The surface this binder covers on its target, an SMI1/KNR4 family protein, is made mostly of loops. A methionine sits among several acidic side chains, and a helix contributes a more hydrophobic patch. The binder is a helical minibinder of 63 residues.

Target sequence: MAEGRVPPAPQAPAVLSRRARNFVAAHGLRVPRRDIRPHRNLWLEHGIPAAEIDRAVAFQERWGGIALPPAPAYEGGPRVLEAEVPESPAADGWRFPAGDCRVSMAYEFMIGPRGEFGIYADHWTPLHASTEGWVEALALAHHAGHWATTVTKIKGDAVEELDLDGFEPVAEVQGLTDTWWRGKDSLIAVYSGEAVGLDAPQCREAHVYGGLGKHGLEGV

Starting binder: MSRLERIRKRFLDKLPNPLHFERYARKFARNATDEQIEFVIDEVIEEFSEEQRREFFEELRRR

Folding the sequences together gives this model.
Amino acid sequence: MAEGRVPPAPQAPAVLSRRARNFVAAHGLRVPRRDIRPHRNLWLEHGIPAAEIDRAVAFQERWGGIALPPAPAYEGGPRVLEAEVPESPAADGWRFPAGDCRVSMAYEFMIGPRGEFGIYADHWTPLHASTEGWVEALALAHHAGHWATTVTKIKGDAVEELDLDGFEPVAEVQGLTDTWWRGKDSLIAVYSGEAVGLDAPQCREAHVYGGLGKHGLEGV
Amino acid sequence: MSRLERIRKRFLDKLPNPLHFERYARKFARNATDEQIEFVIDEVIEEFSEEQRREFFEELRRR
Repeated sequence: MAEGRVPPAPQAPAVLSRRARNFVAAHGLRVPRRDIRPHRNLWLEHGIPAAEIDRAVAFQERWGGIALPPAPAYEGGPRVLEAEVPESPAADGWRFPAGDCRVSMAYEFMIGPRGEFGIYADHWTPLHASTEGWVEALALAHHAGHWATTVTKIKGDAVEELDLDGFEPVAEVQGLTDTWWRGKDSLIAVYSGEAVGLDAPQCREAHVYGGLGKHGLEGV
Repeated sequence: MSRLERIRKRFLDKLPNPLHFERYARKFARNATDEQIEFVIDEVIEEFSEEQRREFFEELRRR
């Protein structure tokens, strides 16, 4: 049912929206970050291309040491955004870790070869086309949770039964696995990344934010 | 596949490259539960080289 509505293809945001910038400024914490630049020669000696090291360094400069409030899915997301040594699985191109998990060791958060934010579990599953996309979705979830009078969490087969007739996709926050839908007084987030990455349909979940009012839907 | 078997897969994926093994062992030591540590010792450590075993236990001592 939710999958019967095909959202627009996700696009990587060039810059964060005002909502996402305000979210990071108001609720993000900058903790001390490791300087990974001294590892360059060692990493080159182990066959990691200079370009991939540069990508990890750029991520660390942009995002390193930023701790955001927990995501409502993916066991909260990374504890702190932080780059680590790049890896090259044969078929998928180069990825690097994006920060340690908060809860389980079942998968790792990573940045993919085209800058995707995703999880590596049984296989690589990009969640958003960019780290900015991950942050945009997190900011919207935080906003929706603040204004909603009800939040209903639906899992597994029940997600298939959601009626999205009359809902419009929220194009600017659509991810590669995760979708957002706007109704008259509500927002619905559908999180499919664990279901795909763990080959476990029961892990699919949806969060229905009801009673948002004009303030909760403003700018959405 | 169980969550514990996924940890086995992660370690096995990292064995060929010492940088990746060191990073994952450190991450594991910082974040793993006692159950997960016991599983790796009982079921996965036989796949590690002698050097990897030493490094793994050194990381565990630092947690």

Each step applied one or more mutations to the incumbent, meaning the best binder so far. Every structure and outcome here was computed, by modelling the complex and evaluating its interface, and none was measured.

Step 1 mutated Tyr24 to Asn and Arg26 to Lys, both in helix 2, and predicted affinity fell sharply. Tyr24 had rested against the target's Met105 and Glu108, while Arg26 had formed a salt bridge with target Glu84, despite lying near target Arg34. Neither replacement kept a steady contact. The shorter side chains probably could not span the gap, though the loss cannot be divided between them.

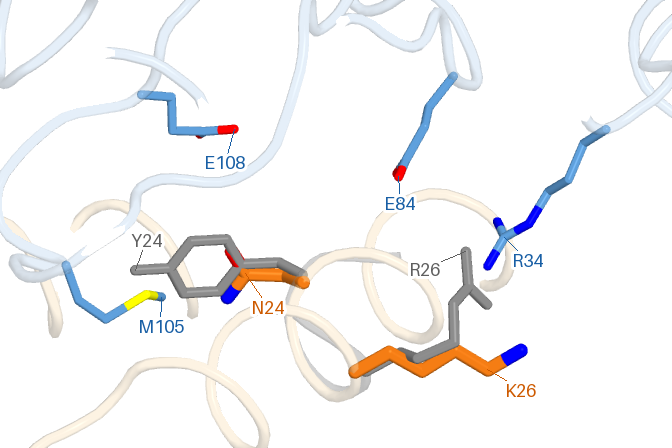
Tyr24 to Asn and Arg26 to Lys, with old side chains in gray, new ones in orange, and target Arg34, Glu84, Met105 and Glu108 in blue. Dashes in these pictures mark polar contacts in a single prediction; a bond that most other predictions lack is treated as absent in the text.

Step 2 changed Gln36 to Met in helix 3, which lowered predicted affinity. Glutamine had only grazed target Met105, and methionine settled against it. However, binder Asn31 lost its hydrogen bond to target Asp100, and binder Arg30 came near the like charge of target Arg34. The added hydrophobic contact apparently did not cover those costs.

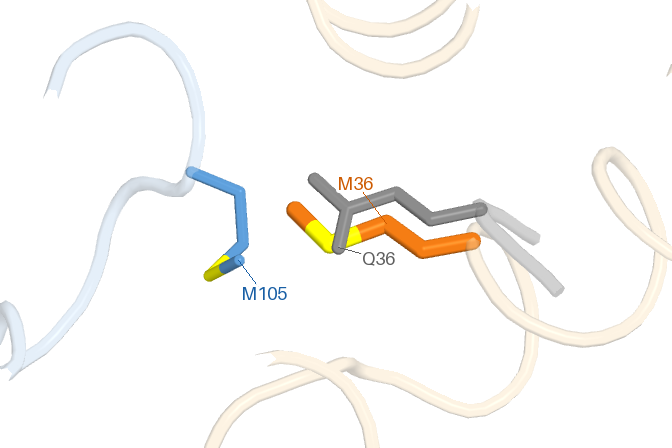
Gln36 to Met, beside target Met105.

Step 3 combined Arg3 to Lys and Asp13 to Glu in helix 1 with Leu19 to Val in helix 2. Predicted affinity rose, and this design became the incumbent. Glu13, a methylene longer than aspartate, lay against target Tyr120 and hydrogen-bonded to it, where Asp13 had hardly reached. Val19 kept leucine's contacts with the target patch of Leu42, Trp43, His46 and Val85. Lys3 held on to target Glu75 and Ala106 but gave up a hydrogen bond to Ser104. Binder Asn17 also gained a hydrogen bond to the backbone of target His46. The new bonds are plausible contributors, but no single mutation can take the credit.

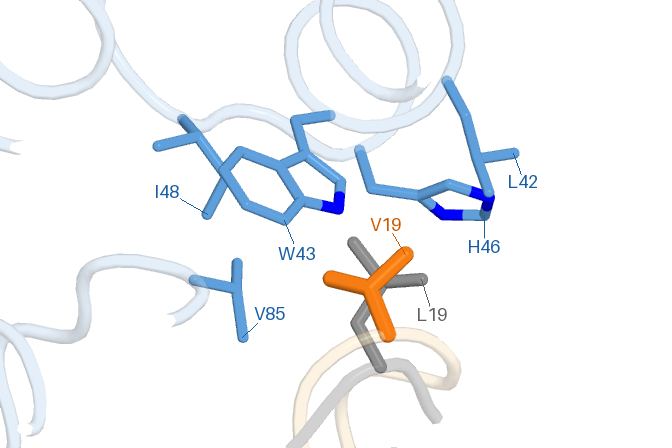
Leu19 to Val, with target Leu42, Trp43, His46, Ile48 and Val85.

Step 4 made three mutations in helix 2: Pro18 to Gln, Val19 to Trp and Lys27 to Tyr. Predicted affinity fell. Gln18 lost proline's contact with target His46, and Trp19 reached only the target residues that valine already did. Tyr27 hydrogen-bonded to the backbone of target Tyr107 but, being neutral, could not keep lysine's salt bridge to target Glu108. The Asn17 bond from step 3 also disappeared. Lost charge pairing and extra bulk may both have mattered.

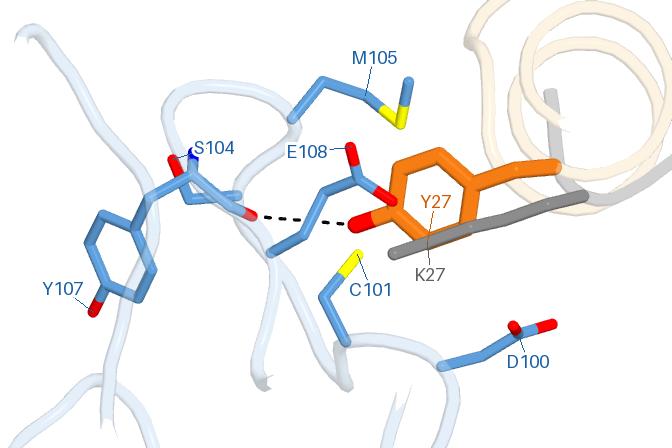
Lys27 to Tyr, with target Asp100, Met105, Tyr107 and Glu108 among the residues shown.

With Gln36 to Trp in step 5, predicted affinity dropped. The indole extended this helix 3 position's contact from target Met105 to Ser104, but binder Asn31 lost its hydrogen bond to target Asp100, just as it had with methionine. A large hydrophobic group here seemed to disturb a nearby polar contact.

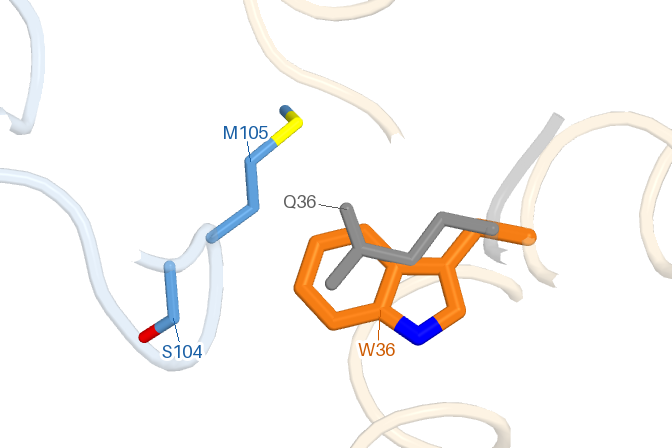
Gln36 to Trp, next to target Ser104 and Met105.

Step 6 mutated Glu55 to Ile in helix 4. Predicted affinity rose, so Ile55 was carried forward. Neither residue made steady contact with the target. Elsewhere, the backbone of binder Met1 gained a hydrogen bond to target Asp122, and binder Lys14 lost a salt bridge to target Glu108. These contacts do not explain the gain.

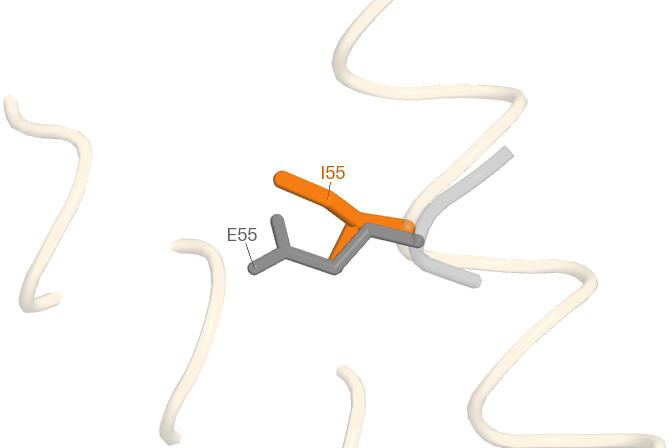
Glu55 to Ile, with no target residue close enough to be drawn.

Step 7 paired Gln36 to Glu in helix 3 with Phe48 to Leu in a loop. Predicted affinity went up, and both mutations joined the incumbent. Where glutamine had only brushed target Met105, Glu36 sat against Ser104 and Met105 and hydrogen-bonded to the Met105 backbone. A carboxylate is a good acceptor for a backbone NH, and loops often leave such groups available. Binder Arg6 also drew closer to target Asp122 and Leu198. Position 48 had no steady target contact before or after, which makes Glu36 the likelier cause, although this step did not isolate it.

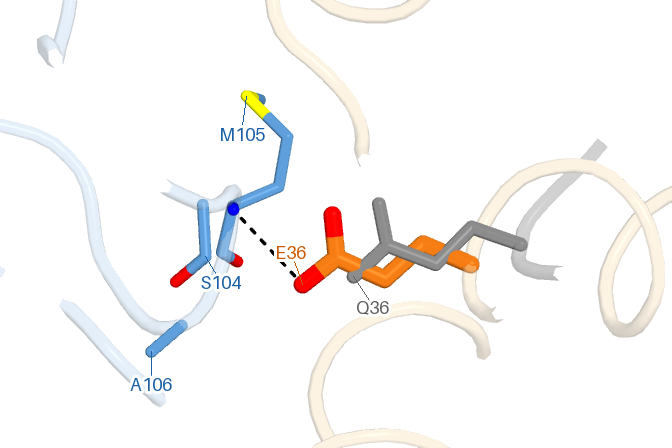
Gln36 to Glu, alongside target Ser104, Met105 and Ala106.

Step 8, Glu36 to Arg, brought a steep fall in predicted affinity. Arginine found the backbone of target Val103, but it abandoned the contacts with Ser104 and Met105, including the backbone hydrogen bond. Its guanidinium is a hydrogen-bond donor, so it presumably could not take over glutamate's role as an acceptor.

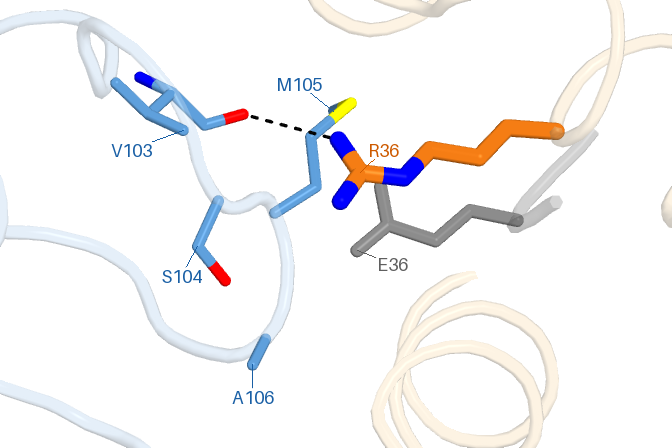
Glu36 to Arg, with target Val103, Ser104, Met105 and Ala106.

In step 9, Val19 to Leu and Glu36 to Asp together lowered predicted affinity. Leu19 touched target Val85, which valine no longer reached in the incumbent, along with the rest of that patch. Asp36 kept the negative charge but lost the backbone hydrogen bond and scarcely met target Met105. Aspartate looked too short for that bond, but the larger residue at 19 could also have caused the fall.

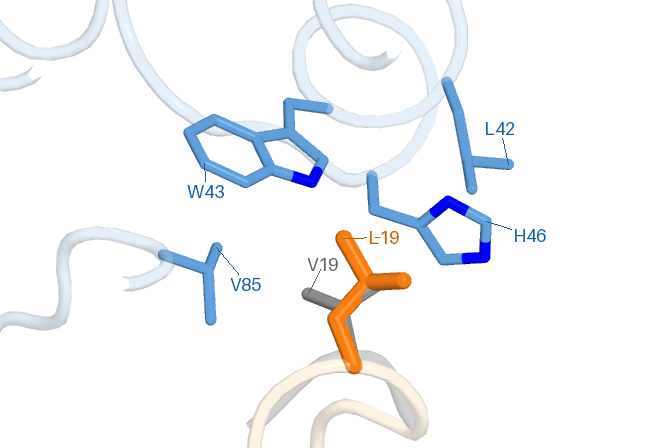
Val19 to Leu, among target Leu42, Trp43, His46 and Val85.

Step 10 combined Lys14 to Ala in helix 1 with Glu36 to Asp. Predicted affinity was essentially unchanged, and the incumbent stayed. Ala14 lost lysine's salt bridge to target Glu87, and Asp36 had no lasting target contact. New backbone hydrogen bonds, from binder Met1 to target Asp122 and binder Arg6 to target Ala106, may have compensated, but the contacts do not clearly explain the tie. Evidently, losing the Glu36 bond was not always costly.

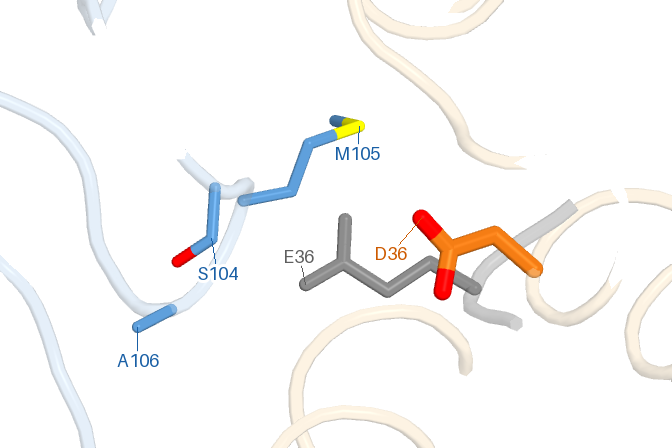
Glu36 to Asp, near target Ser104, Met105 and Ala106.

Step 11 introduced Ile7 to Thr in helix 1, Lys27 to Leu in helix 2 and Ala32 to Ser in the following loop. Predicted affinity fell a long way. All three positions bordered target Met105. Thr7 kept little of isoleucine's contact with it, and Ser32 remained as marginal as alanine. Leu27 still touched target Asp100 and Met105 but had no charge to pair with Glu108. Thinner hydrophobic cover on the methionine and the missing salt bridge are both reasonable suspects.

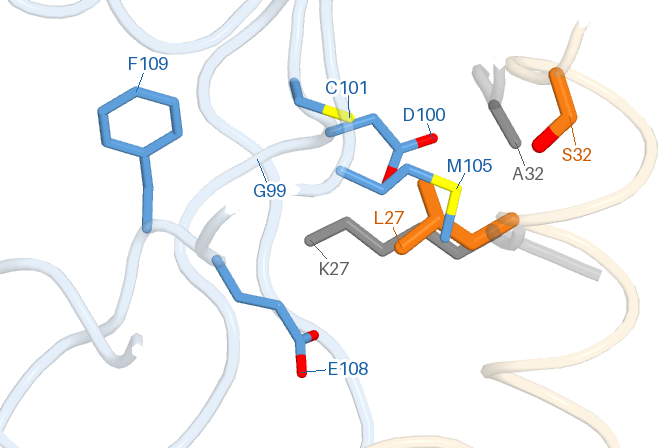
Lys27 to Leu and Ala32 to Ser, with target residues including Asp100, Cys101, Met105 and Glu108.

Step 12 tested Lys3 to Arg, Lys14 to Ala and Val19 to Ile, and predicted affinity declined. Arg3 added a contact with target Met105, Ala14 gave up the salt bridge to target Glu87, and Ile19 traded target Trp43 for Val85. Binder Arg6 also lost its hydrogen bond to target Leu198 and its salt bridge to Asp199. The losses at 6 and 14 had also occurred in the step 10 tie, so they alone seem an incomplete explanation.

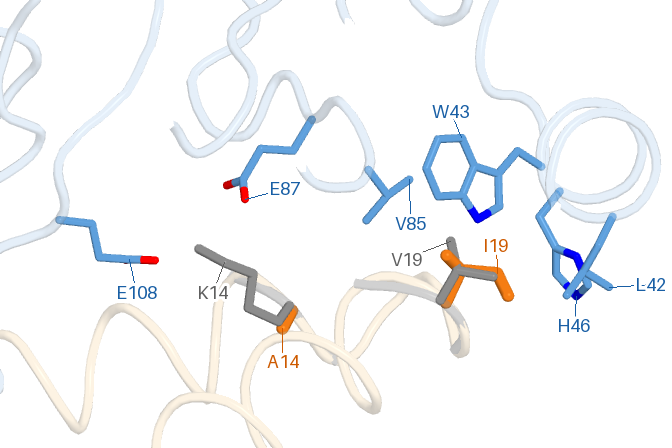
Val19 to Ile and Lys14 to Ala, with target Leu42, Trp43, His46, Val85, Glu87 and Glu108.

After Lys9 to Arg in step 13, predicted affinity held about level, and lysine was kept. From helix 1, Lys9 had leaned on target Asp122 and hydrogen-bonded to its backbone, whereas Arg9 formed a salt bridge with its side chain. This looked like an even trade between two ways of engaging the same residue.

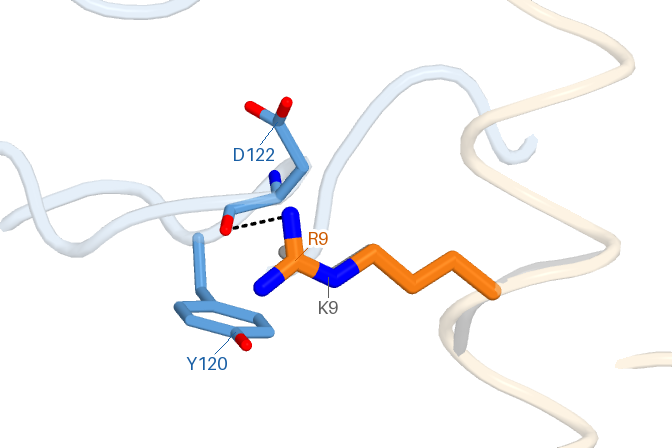
Lys9 to Arg, beside target Tyr120 and Asp122.

Step 14 mutated Lys3 to Val near the start of helix 1, and predicted affinity went down. Valine kept the contact with target Ala106 and added Met105. One turn along, however, binder Arg6 lost close contact with target Ala121 and Asp122, as well as its hydrogen bond to the Leu198 backbone. The short, branched side chain may have changed how the helix sat, at Arg6's expense.

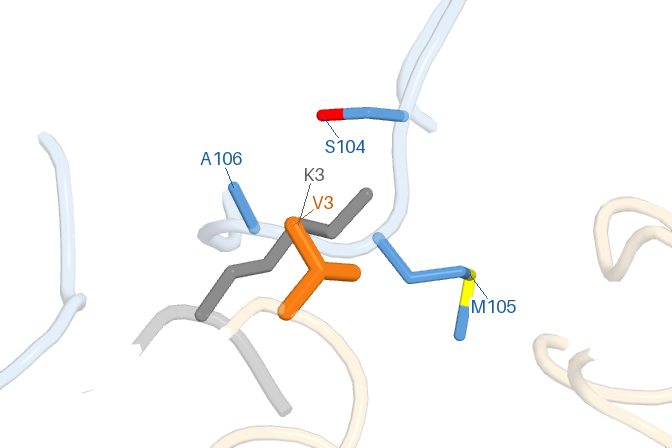
Lys3 to Val, with target Ser104, Met105 and Ala106.

Val19 to Phe, in step 15, reduced predicted affinity. The ring met the same target residues as valine, namely Leu42, Trp43 and His46, while binder Asn17 lost its hydrogen bond to the His46 backbone. That bond had also vanished in the design carrying Trp19, suggesting that an aromatic side chain holds this end of helix 2 away from the target.

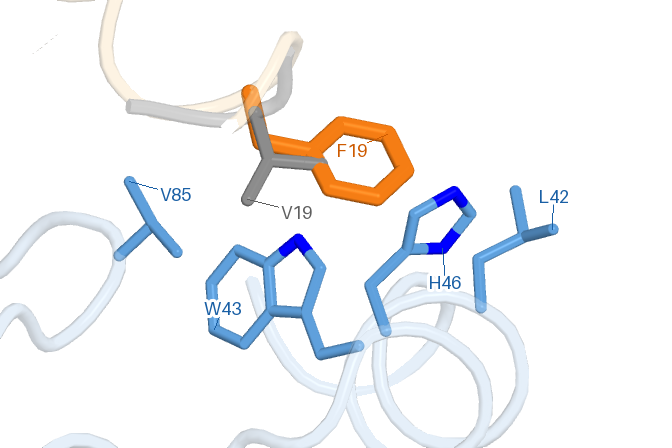
Val19 to Phe, facing target Leu42, Trp43, His46 and Val85.

Step 16 combined Lys3 to Glu in helix 1 with Lys27 to Arg and Asn31 to Lys in helix 2. Predicted affinity dropped steeply. Glu3 still touched target Ala106, but it put a negative charge near an acidic surface. Arg27 preserved the salt bridge to target Glu108 and added a hydrogen bond to the Tyr107 backbone. Lys31 exchanged asparagine's hydrogen bond to target Asp100 for one to the Cys101 backbone, and binder Arg6 lost its hold on target Leu198. Repulsion at position 3 and the lost bonds could each have contributed.

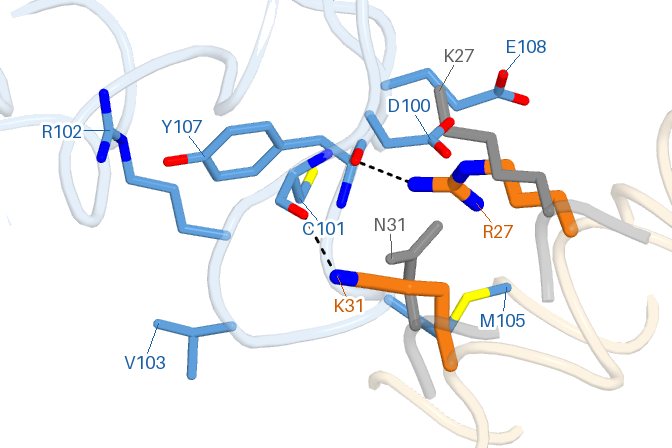
Lys27 to Arg and Asn31 to Lys, with target residues including Asp100, Cys101, Met105, Tyr107 and Glu108.

The best design overall was the incumbent from step 7, carrying Arg3 to Lys, Asp13 to Glu, Leu19 to Val, Gln36 to Glu, Phe48 to Leu and Glu55 to Ile. Its predicted affinity was far above that of the starting binder, and its interface was modelled with confidence.

Final binder: MSKLERIRKRFLEKLPNPVHFERYARKFARNATDEEIEFVIDEVIEELSEEQRRIFFEELRRR

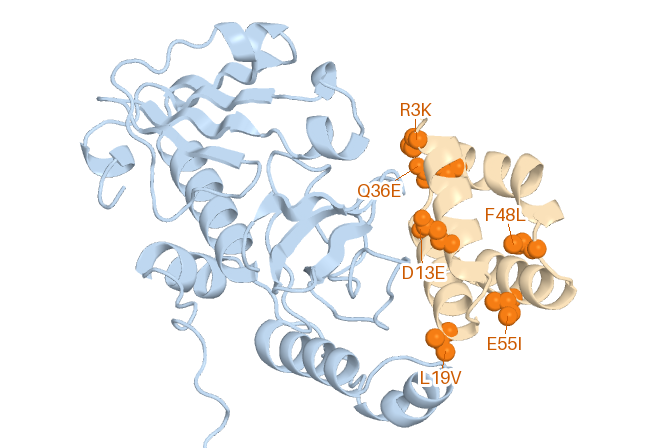
The whole final complex, with the target in pale blue, the binder in pale orange and the side chains that differ from the start as orange spheres.

For this target, the predictions favor a binder that surrounds target Met105 with hydrophobic and aromatic side chains, here Ile7, Tyr24 and Phe28, and meets the acidic surface with long, positively charged ones. Binder Arg6 paired with target Asp122 and Asp199, binder Arg23 with target Glu87 and Glu108, binder Arg26 with target Glu84, and binder Lys27 with target Glu108. They also favor polar groups with the reach to form hydrogen bonds: binder Arg10 and Glu36 to the target backbone around Met105, binder Glu13 to target Tyr120, and binder Asn31 to target Asp100. In the binder, a compact valine was preferred at position 19 and lysine at 3, while 9 took lysine or arginine. Much of this rests on modelled contacts and grouped mutations.

The clearest things to avoid, because single mutations lowered predicted affinity, are methionine, tryptophan and especially arginine at binder position 36, phenylalanine at 19, and valine at 3. Grouped mutations also argue against small polar residues at 7 and 24, a neutral residue at 27 and an acidic one at 3. Extra hydrophobic contact was not favored where it came at the cost of the binder's nearby hydrogen bonds to the target.